# What Does a DUF374 Domain Ask of a Nanobody?

The target is a DUF374 domain-containing protein from Eubacteriales, possibly one domain of a longer chain.

Target sequence: MENMAKACLCRLYYGYLRLLEKTVRLEVEMPDIWTKDMPDRGAVIGFWHEDSFLMNLLLRRLSEGRDIAVIVTSDGRGDYIENMIKRCNGKAIRVPDGCRSRDFLRNLIEEAGCPGKTLAAAMDGPLGPRRVPKTLGFYLAEKGKKNFIEVQAGYSRAVCLNWRWDHYRIPLPFTSIKISLKDCGITGDRNAVLPG

Starting nanobody sequence: EVQLVESGGGLVQPGGSLRLSCAASGRTSSIQAVGWFRQAPGQEREFVALIFEIGGLTDYSDSAKGRFTISRDNAKNTVYLQMNSLKPEDTGVYFCAATTTGPYYYDYWGQGTQVTVSS

Predicted structure:
């Protein structure tokens, strides 16, 4: 019973995602460094947790010809998220909790340094506060000598779950979505451009 | 605002151990990472170890790896640096620092605690 209900919900969710793929007008503005240099160099991509649903659509677009991994927590929601990422031709990197974190960050830094590897993470996740960027993504970009790319999204029509900490946004069918990939150029410089 | 106070420094013989503490007060919920740095006389301040709030993930300098362990006690808002197998090269003033903004800045620093490793 419970497993059948979960399988049904997964099919409804994926069905809605496919409906959006066919009906939304998705306009993606990419900086020159992303289109000319990033396939060979990779990047660190930061998105706001409120746009996590949209990232499923965007990940399919971005993963062609690129090695993209998404950093995900190791809790039970992480298992669900990992399955969705794999369906979008992405990879998940599960962050261990507590004492299981020995050497994990060093290995992640090594991955961030690999040419052509792109890492993506919610900047304010997993627990917020909303729109307060976490340091880990910027640290990985610095150590990997990669540009930090912020995903900025605008929706003409969306359901905003404002009772959630992240004000989660779910696009409606036939909506227009404008995505800007902003090059933050972060190297730990005091003059670095902050996300937001 | 965040205040950081280091303690636990002192004089120790080579091969000995010390445990440094960094007690945080103020708006501690805004802290995203805590790091330890050290400065020898006439030298620039250098990175020693770092611990992130998220996942408890840690990073170490090459000179600290294998000998030093950074850890956190959230109930006490305190970060520790356990220093084992100390060498005269480890001598210096040890500072803790906290990051509260996303992009790289250590916004708050402690006053430092002296560690001296000498025969």
């Amino acid at each position: 019973m419970e497993n059948m209900a979960k399988a049904c919900l997964c099919r409804l969710y994926y069905g809605y995602l496919r409906l959006l793929e066919k009906t939304v007008r998705l306009e993606v503005e990419m900086p020159d460094i992303w289109t000319k240099d990033m396939p060979d160099r990779g990047a660190v991509i930061g998105f706001w947790h409120e746009d996590s649903f949209l990232m499923n659509l965007l990940l399919r677009r971005l993963s062609e010809g690129r090695d993209i991994a998404v950093i995900v927590t190791s809790d039970g929601r992480g298992d669900y998220i990992e399955n969705m990422i794999k369906r979008c031709n992405g990879k998940a990197i599960r962050v261990p909790d507590g004492c299981r974190s020995r050497d994990f960050l060093r290995n992640l830094i090594e991955e961030a340094g690999c040419p052509g590897k792109t890492l993506a993470a919610a900047m304010d996740g997993p627990l917020g506060p909303r729109r307060v960027p976490k340091t880990l993504g910027f640290y990985l970009a610095e150590k990997g000598k990669k540009n930090f790319i912020e995903v900025q999204a605008g929706y003409s029509r969306a359901v905003c779950l404002n009772w959630r900490w992240d004000h989660y946004r779910i696009p409606l069918p036939f909506t227009s979505i404008k995505i800007s990939l902003k090059d933050c150029g972060i190297t730990g410089d005091r003059n670095a451009v902050l996300p937001g | 605002e965040v205040q950081l106070v280091e303690s636990g420094g002192g004089l120790v013989q080579p091969g000995g151990s010390l445990r440094l503490s960094c007690a945080a007060s103020g708006r501690t919920s805004s802290i995203q990472a805590v790091g330890w740095f050290r400065q020898a006389p006439g030298q620039e301040r250098e990175f020693v170890a770092l611990i992130f709030e998220i996942g408890g993930l840690t990073d170490y300098s090459d000179s600290a790896k294998g000998r030093f362990t950074i850890s956190r006690d959230n109930a006490k808002n305190t970060v520790y640096l356990q220093m084992n197998s100390l060498k005269p090269e480890d001598t210096g003033v040890y500072f803790c620092a906290a990051t509260t903004t996303g992009p790289y800045y250590y916004d708050y620093w402690g006053q430092g605690t002296q560690v001296t490793v000498s025969s």

Every structure and every binding outcome described here was computed by a structure prediction model; none was measured.

## G102Y

Is the G102Y variant worth pursuing for binding? No, it is predicted to bind far worse, so the starting design stays the running best. Counting straight along the chain, G102 sits in the binder's CDR3, where it only grazes the target's P133, K134, T135 and F138. With tyrosine there, the model finds no placement it trusts, so there are no new contacts to read. A likely reason is size: glycine has no side chain, and a large aromatic ring may not fit in this setting.

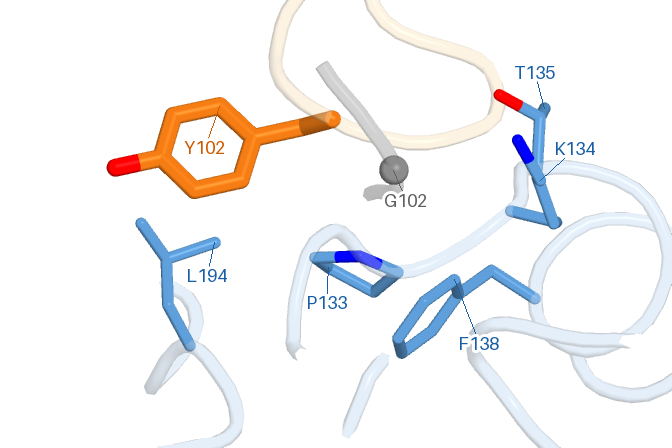
Close-up of G102Y laid onto the earlier design's pose, with the old side chain gray, the new one orange and target residues including P133, K134, T135, F138 and L194 blue. Throughout, dashed lines are the polar contacts of just the one model drawn; the text counts only contacts that most of the models share.

## G56Y

Does G56Y confer improved recognition of the target? No; predicted recognition is about the same, and the running best does not change. G56, in CDR2, makes only a glancing contact with the target's S101, and the new tyrosine finds no steady partner at all. The changes are next door. The binder's D59 gains a salt bridge with the target's R106 but stops packing on Y139, while the backbone of the binder's Y60 hydrogen-bonds to R106. The gains and the loss may roughly cancel.

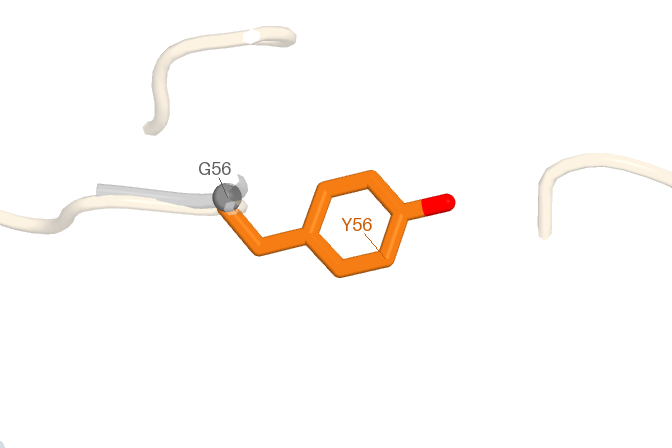
Close-up of G56Y, with no target residue near enough to be drawn.

## L57F/D59I/G102Y

True or false: L57F/D59I/G102Y makes the binder a weaker binder of the target. True, it is predicted to become weaker, and the running best stands. Both CDR2 residues matter beforehand: L57 packs on the target's V95, F104, L105 and L136, while D59 packs on I109 and Y139 and hydrogen-bonds to Y139. Now the binder adopts a different pose. F57 packs on F138, F148, C184 and T187, I59 packs on F138, and Y102 in CDR3 merely brushes R100. Isoleucine's side chain cannot replace aspartate's hydrogen bond, which may contribute, but three mutations arrive together and none can be blamed alone.

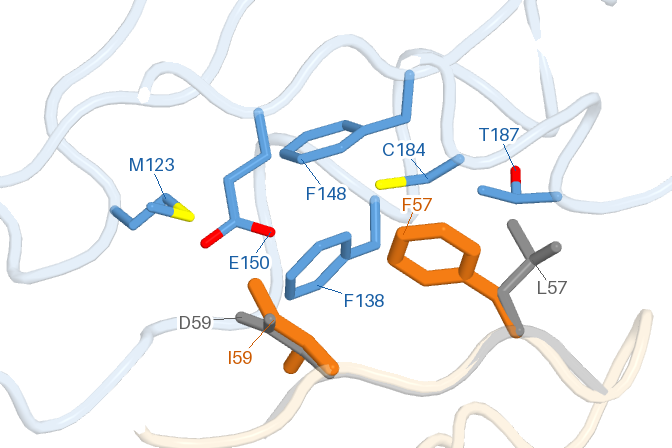
Close-up of L57F and D59I, with the old binder laid onto the new pose and target residues M123, F138, F148, E150, C184 and T187 drawn.

## A33L

Tell me plainly whether A33L helps or harms the binder's binding. It is predicted to help, and A33L becomes the running best. A33, in CDR1, has no steady contact with the target; L33 reaches T135, though only lightly. More happens in CDR2. G55 forms a backbone-to-backbone hydrogen bond with the target's G98, L57 adds packing on P96, and D59 trades its packing on Y139 for a salt bridge with R106. The larger, greasier leucine probably helps to settle the binder's loops, since its own contact is so slight.

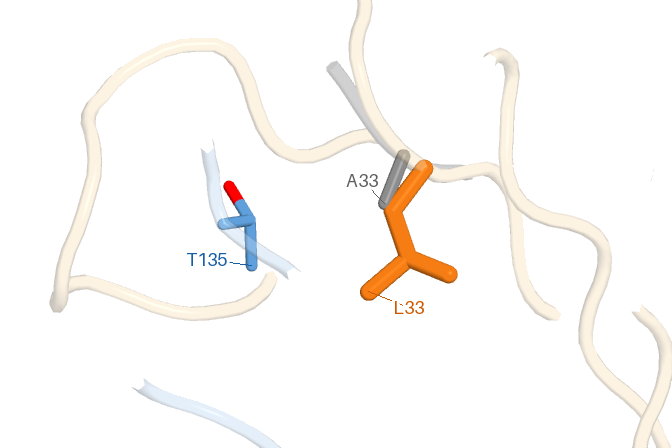
Close-up of A33L, with target residue T135 drawn.

## L33P/G56D/Y106F

Were the binder to carry L33P/G56D/Y106F, how would it fare against the target relative to the running best? Likely far worse, so the A33L design is kept. Beforehand, L33 in CDR1 lightly touches the target's T135, G56 in CDR2 lightly touches C99, and Y106 in CDR3 has no steady partner. Afterwards the model offers no dependable pose. Proline is smaller than leucine, aspartate adds a charge, and phenylalanine drops tyrosine's hydroxyl. Nothing here separates the three effects, and such modest starting contacts do not explain so large a fall.

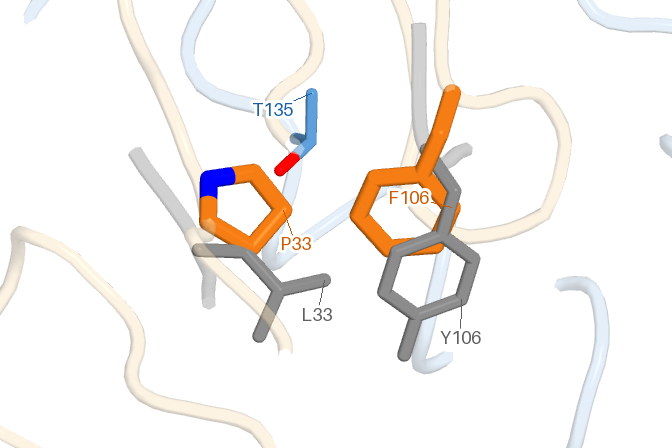
Close-up of L33P and Y106F, with target residue T135 drawn.

## Q32R/L57Q/T101L

Does the Q32R/L57Q/T101L variant retain less affinity for the target than the running best? Yes, it is predicted to retain far less, and the mutations are dropped. Q32, in CDR1, packs on the target's K134 and T135 and hydrogen-bonds to T135 and to the backbone of P133. L57 in CDR2 lies against V95, P96, F104, L105 and L136, and T101 in CDR3 just touches T135. No reliable pose survives the change. Putting polar glutamine among L57's mostly greasy neighbors is a plausible problem, but the bundle does not isolate it.

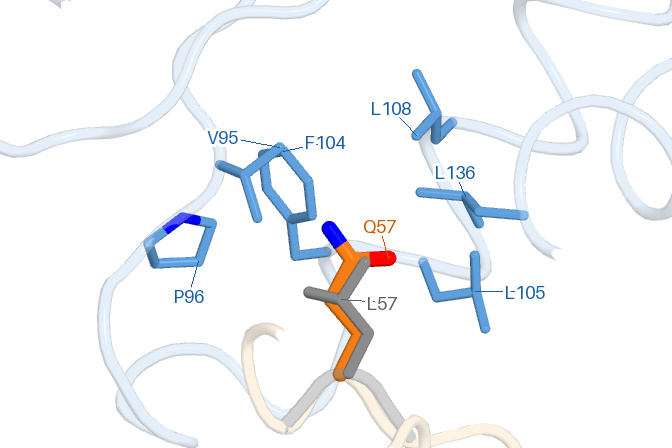
Close-up of L57Q laid onto the earlier design's pose, with target residues V95, P96, F104, L105, L108 and L136 drawn.

## Q32N/T99V/P103Y

Is the Q32N/T99V/P103Y variant worth pursuing for binding? No, it is predicted to bind far worse, and the running best is unchanged. The round touches Q32 and its hydrogen bonds to the target's T135 and P133 backbone, T99 in CDR3 with its light contact on T135, and P103, also in CDR3, which packs on F138 and L194. The replacements are a shorter amide, a side chain without a hydroxyl and a bulky aromatic. With no trustworthy pose to inspect, the contacts cannot say which one does the damage.

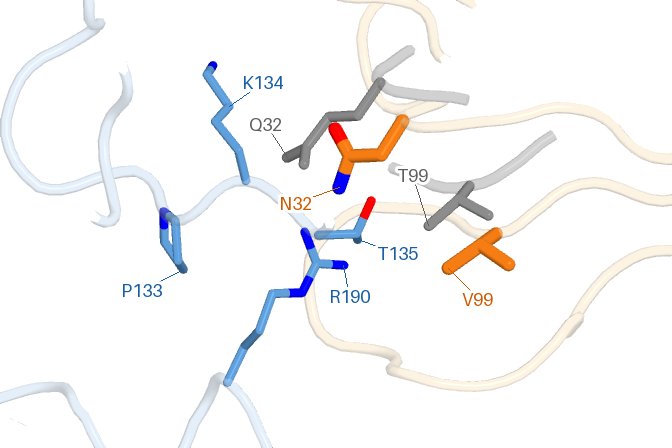
Close-up of Q32N and T99V, with target residues P133, K134, T135 and R190 drawn.

## G55P/P103E/Y105F

Does G55P/P103E/Y105F confer improved recognition of the target? No; predicted recognition stays about the same, so the mutations are not carried forward. In CDR2, P55 loses the backbone hydrogen bond G55 made with the target's G98. In CDR3, E103 still packs on F138 but gives up L194, and F105, replacing a tyrosine without a steady partner, packs on R190. The pose shifts: the backbones of Y104 and Y106 hydrogen-bond to N191, Y106 also packs on it, I54 loses L136, and L57 loses V95 and P96. E103's salt bridge with R190, negative against positive, may help to offset the losses.

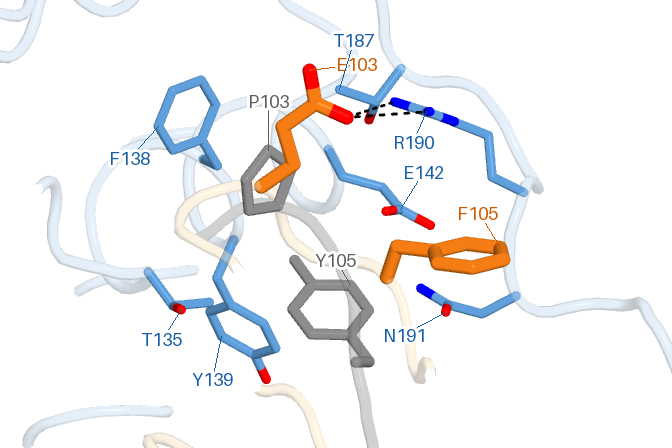
Close-up of P103E and Y105F, with target residues T135, F138, Y139, E142, T187, R190 and N191 drawn.

## G102Q

True or false: G102Q makes the binder a weaker binder of the target. True, it is predicted to become far weaker, and the running best holds. By now the backbone of G102 hydrogen-bonds to the target's T135. Q102 loses that bond, and its side chain finds no steady partner. The pose shifts too: P103 moves from L194 to P133, Y106 picks up L194, I54 leaves L136, and G55 loses its bond with G98. As this mutation is alone, the fall belongs to it, perhaps because the added bulk displaces the loop in this background.

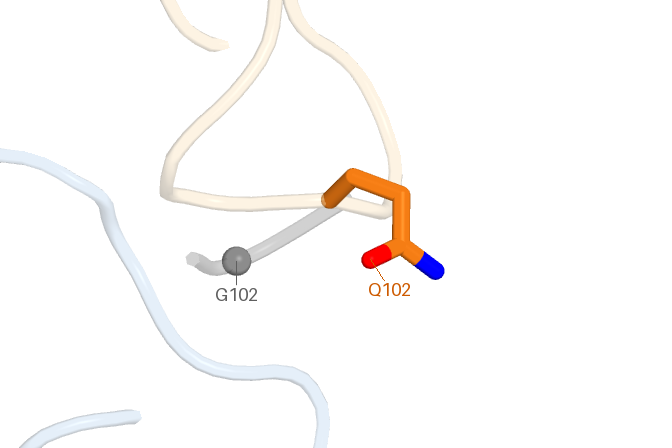
Close-up of G102Q, with the old binder laid onto the new pose and no target residue near enough to be drawn.

## T99N

Tell me plainly whether T99N helps or harms the binder's binding. Neither, really: the prediction is about level, and the running best keeps its threonine. In CDR3, T99 only skims the target's T135, whereas N99 packs against it properly. Meanwhile I54, over in CDR2, loses its packing on L136. One polar side chain has replaced another, and the small local gain may simply be offset by the lost greasy contact.

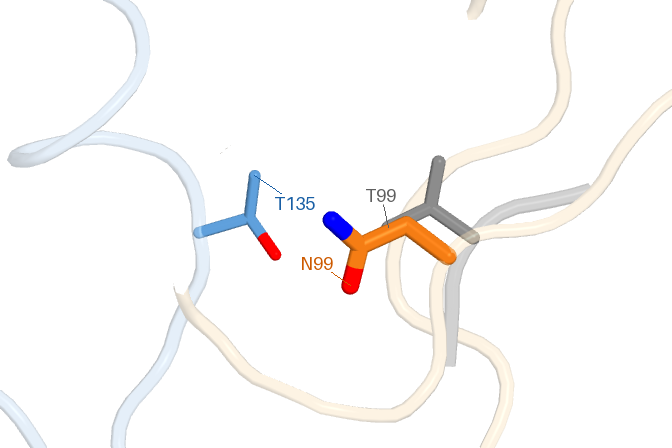
Close-up of T99N, with target residue T135 drawn.

## I54P/G55D/Y105I

Were the binder to carry I54P/G55D/Y105I, how would it fare against the target relative to the running best? Likely far worse, so nothing is carried forward. Both CDR2 mutations lose their contacts: P54 no longer packs on the target's L136, and D55 lacks G55's backbone bond with G98. I105, in CDR3, gains only a faint touch on T135 and E142. As the pose shifts, L57 also leaves L136 and P103 leaves L194. Lost greasy packing is the likelier culprit, since G55P/P103E/Y105F also lost the G98 bond yet held level. The three mutations remain unseparated.

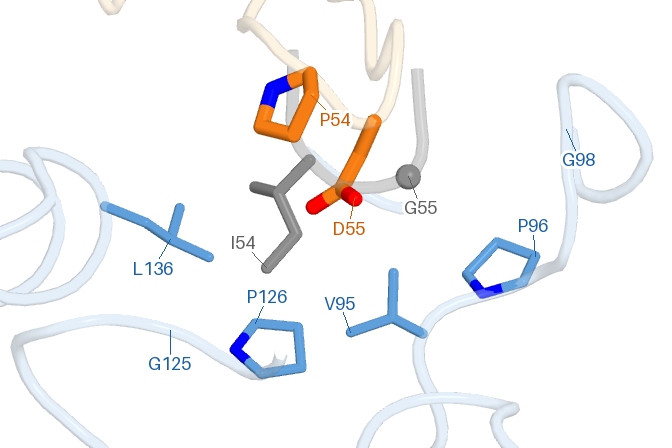
Close-up of I54P and G55D, with target residues V95, P96, G98, G125, P126 and L136 drawn.

## L33I/T99V/P103D

Does the L33I/T99V/P103D variant retain less affinity for the target than the running best? Yes, it is predicted to retain far less, and the running best remains. L33 and T99 each touch the target's T135 lightly, while P103 packs on F138 and L194. No confident placement replaces them. A charged aspartate looks ill-suited to P103's greasy neighbors, yet P103E held level in its own bundle, so charge alone is not a safe explanation. Isoleucine and valine may matter as well.

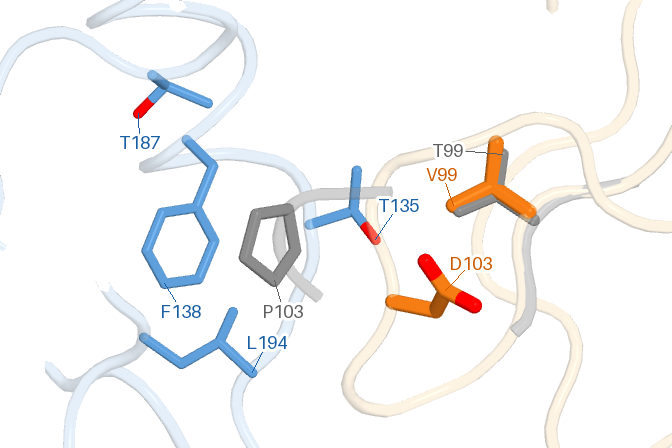
Close-up of T99V and P103D laid onto the earlier design's pose, with target residues T135, F138, T187 and L194 drawn.

## S29F/F52L/T101A

Is the S29F/F52L/T101A variant worth pursuing for binding? No, it is predicted to bind far worse, and the running best stays put. S29, in CDR1, has no steady contact, and T101 in CDR3 makes only a light one with the target's T135. F52, in CDR2, is the busy residue, packing on L105, T135, L136 and Y139. Leucine is greasy too, but smaller and without an aromatic ring, so it may fill that space less well. The pose is lost, however, and the blame cannot be divided.

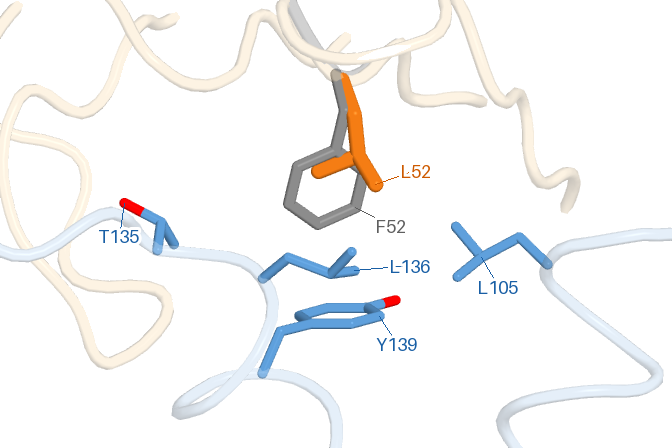
Close-up of F52L laid onto the earlier design's pose, with target residues L105, T135, L136 and Y139 drawn.

## L33Y

Does L33Y confer improved recognition of the target? No, predicted recognition worsens greatly, and L33 is retained. This time the CDR1 position is tested alone. Leucine makes its light contact with the target's T135; with tyrosine, the model reaches no pose worth trusting. Tyrosine is larger and carries a polar hydroxyl, so it probably fits poorly where leucine is accepted.

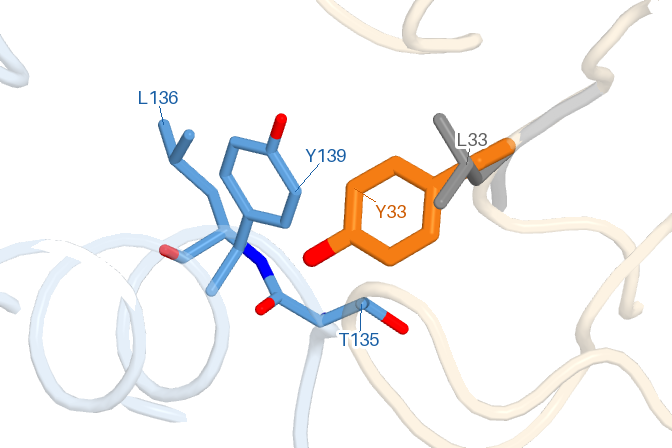
Close-up of L33Y laid onto the earlier design's pose, with target residues T135, L136 and Y139 drawn.

## Q32D/L50P/Y104L

True or false: Q32D/L50P/Y104L makes the binder a weaker binder of the target. False, it is predicted to become a stronger binder, and all three mutations enter the running best. D32 keeps its packing on the target's K134 and T135 and its hydrogen bonds to T135, but gives up the backbone of P133. P50, in CDR2, only grazes Y139, where L50 packed. In CDR3, Y104 packed on L194; L104 instead packs on T135, F138, Y139, E142 and T187. G55 loses its bond with G98, and L57 loses P96. Greasy leucine suits F138 and Y139, a likely source of the gain, though the bundle does not prove it.

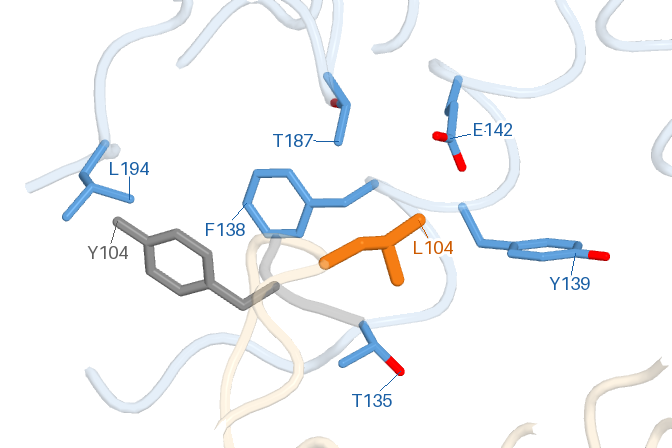
Close-up of Y104L, with target residues T135, F138, Y139, E142, T187 and L194 drawn.

## T99V/G102Q/Y105K

Tell me plainly whether T99V/G102Q/Y105K helps or harms the binder's binding. It is predicted to help, and this CDR3 trio joins the running best. Yet the new side chains do little themselves: V99 touches the target's T135 more lightly than T99 did, Q102 loses G102's backbone bond with P133, and K105, like Y105, has no steady partner. Their neighbors gain instead. T101 packs on V132, P103 exchanges L194 for P133, and the backbone of L104 hydrogen-bonds to T135. G102Q alone was predicted far worse in an earlier background, so its effect seems to depend on its surroundings. The contacts do not show which mutation helps.

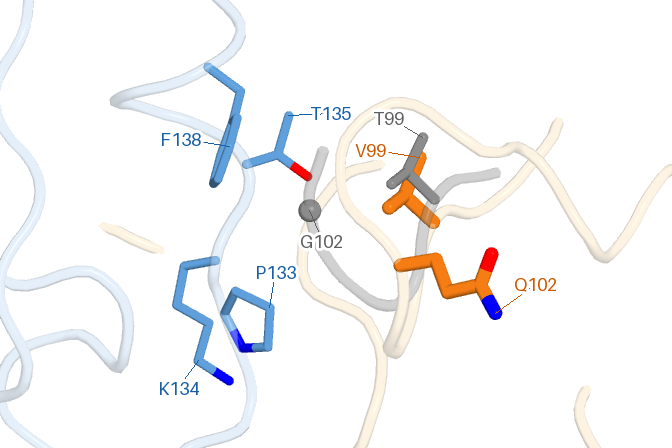
Close-up of T99V and G102Q, with target residues P133, K134, T135 and F138 drawn.

## D32E

Were the binder to carry D32E, how would it fare against the target relative to the running best? Likely worse, so D32 stays. E32 keeps the same negative charge, the packing on the target's K134 and T135, and the hydrogen bonds to T135. The one recorded loss is elsewhere, where T101 in CDR3 no longer packs on V132. Glutamate's extra length may disturb the fit slightly, but the contacts at position 32 itself do not explain the drop.

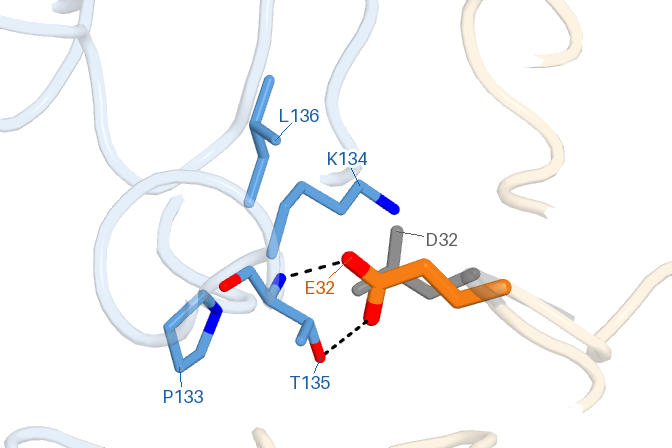
Close-up of D32E, with target residues P133, K134, T135 and L136 drawn.

## The final design

The overall best is therefore the design completed by T99V/G102Q/Y105K, which also carries A33L and Q32D/L50P/Y104L. It is predicted to bind far better than the starting nanobody, with a confidently modelled interface.

Final nanobody sequence: EVQLVESGGGLVQPGGSLRLSCAASGRTSSIDLVGWFRQAPGQEREFVAPIFEIGGLTDYSDSAKGRFTISRDNAKNTVYLQMNSLKPEDTGVYFCAAVTTQPLKYDYWGQGTQVTVSS

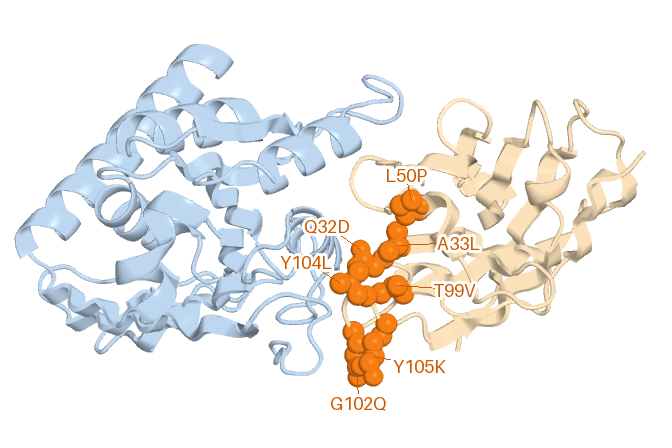
The whole final complex, with the target pale blue, the binder pale orange and the side chains that differ from the start shown as orange spheres.

## What this target wants from a binder

What do the predictions favor? First, a greasy CDR2. The binder's F52, I54 and L57 cover the target's V95, P96, F104, L105, T135, L136 and Y139, and every bundle that altered one of them was predicted worse. Keeping them large and nonpolar is sensible, though no single mutation proves it. D59 adds a hydrogen bond to Y139, so a polar side chain there looks worth keeping, with the same caution.

Second, a compact, polar contact around the target's T135 and K134. Aspartate at binder position 32 is favored over glutamate in a direct test, while arginine and asparagine appeared only in failing bundles. Beside it, position 33 favors leucine: alanine was weaker and tyrosine far worse when tested singly.

Third, a greasy CDR3 tip. L104 lies against F138 and Y139 and also bonds to T135 through its backbone; it arrived with two other mutations, so its share of the credit is uncertain. P103 packs on P133 and F138, and no replacement tried there was predicted to improve binding.

What should be avoided? Bulk at position 102 in the early backgrounds, certainly on these predictions, although glutamine is accepted in the final one. That is the broader lesson: a CDR3 mutation should be judged again whenever its neighbors change.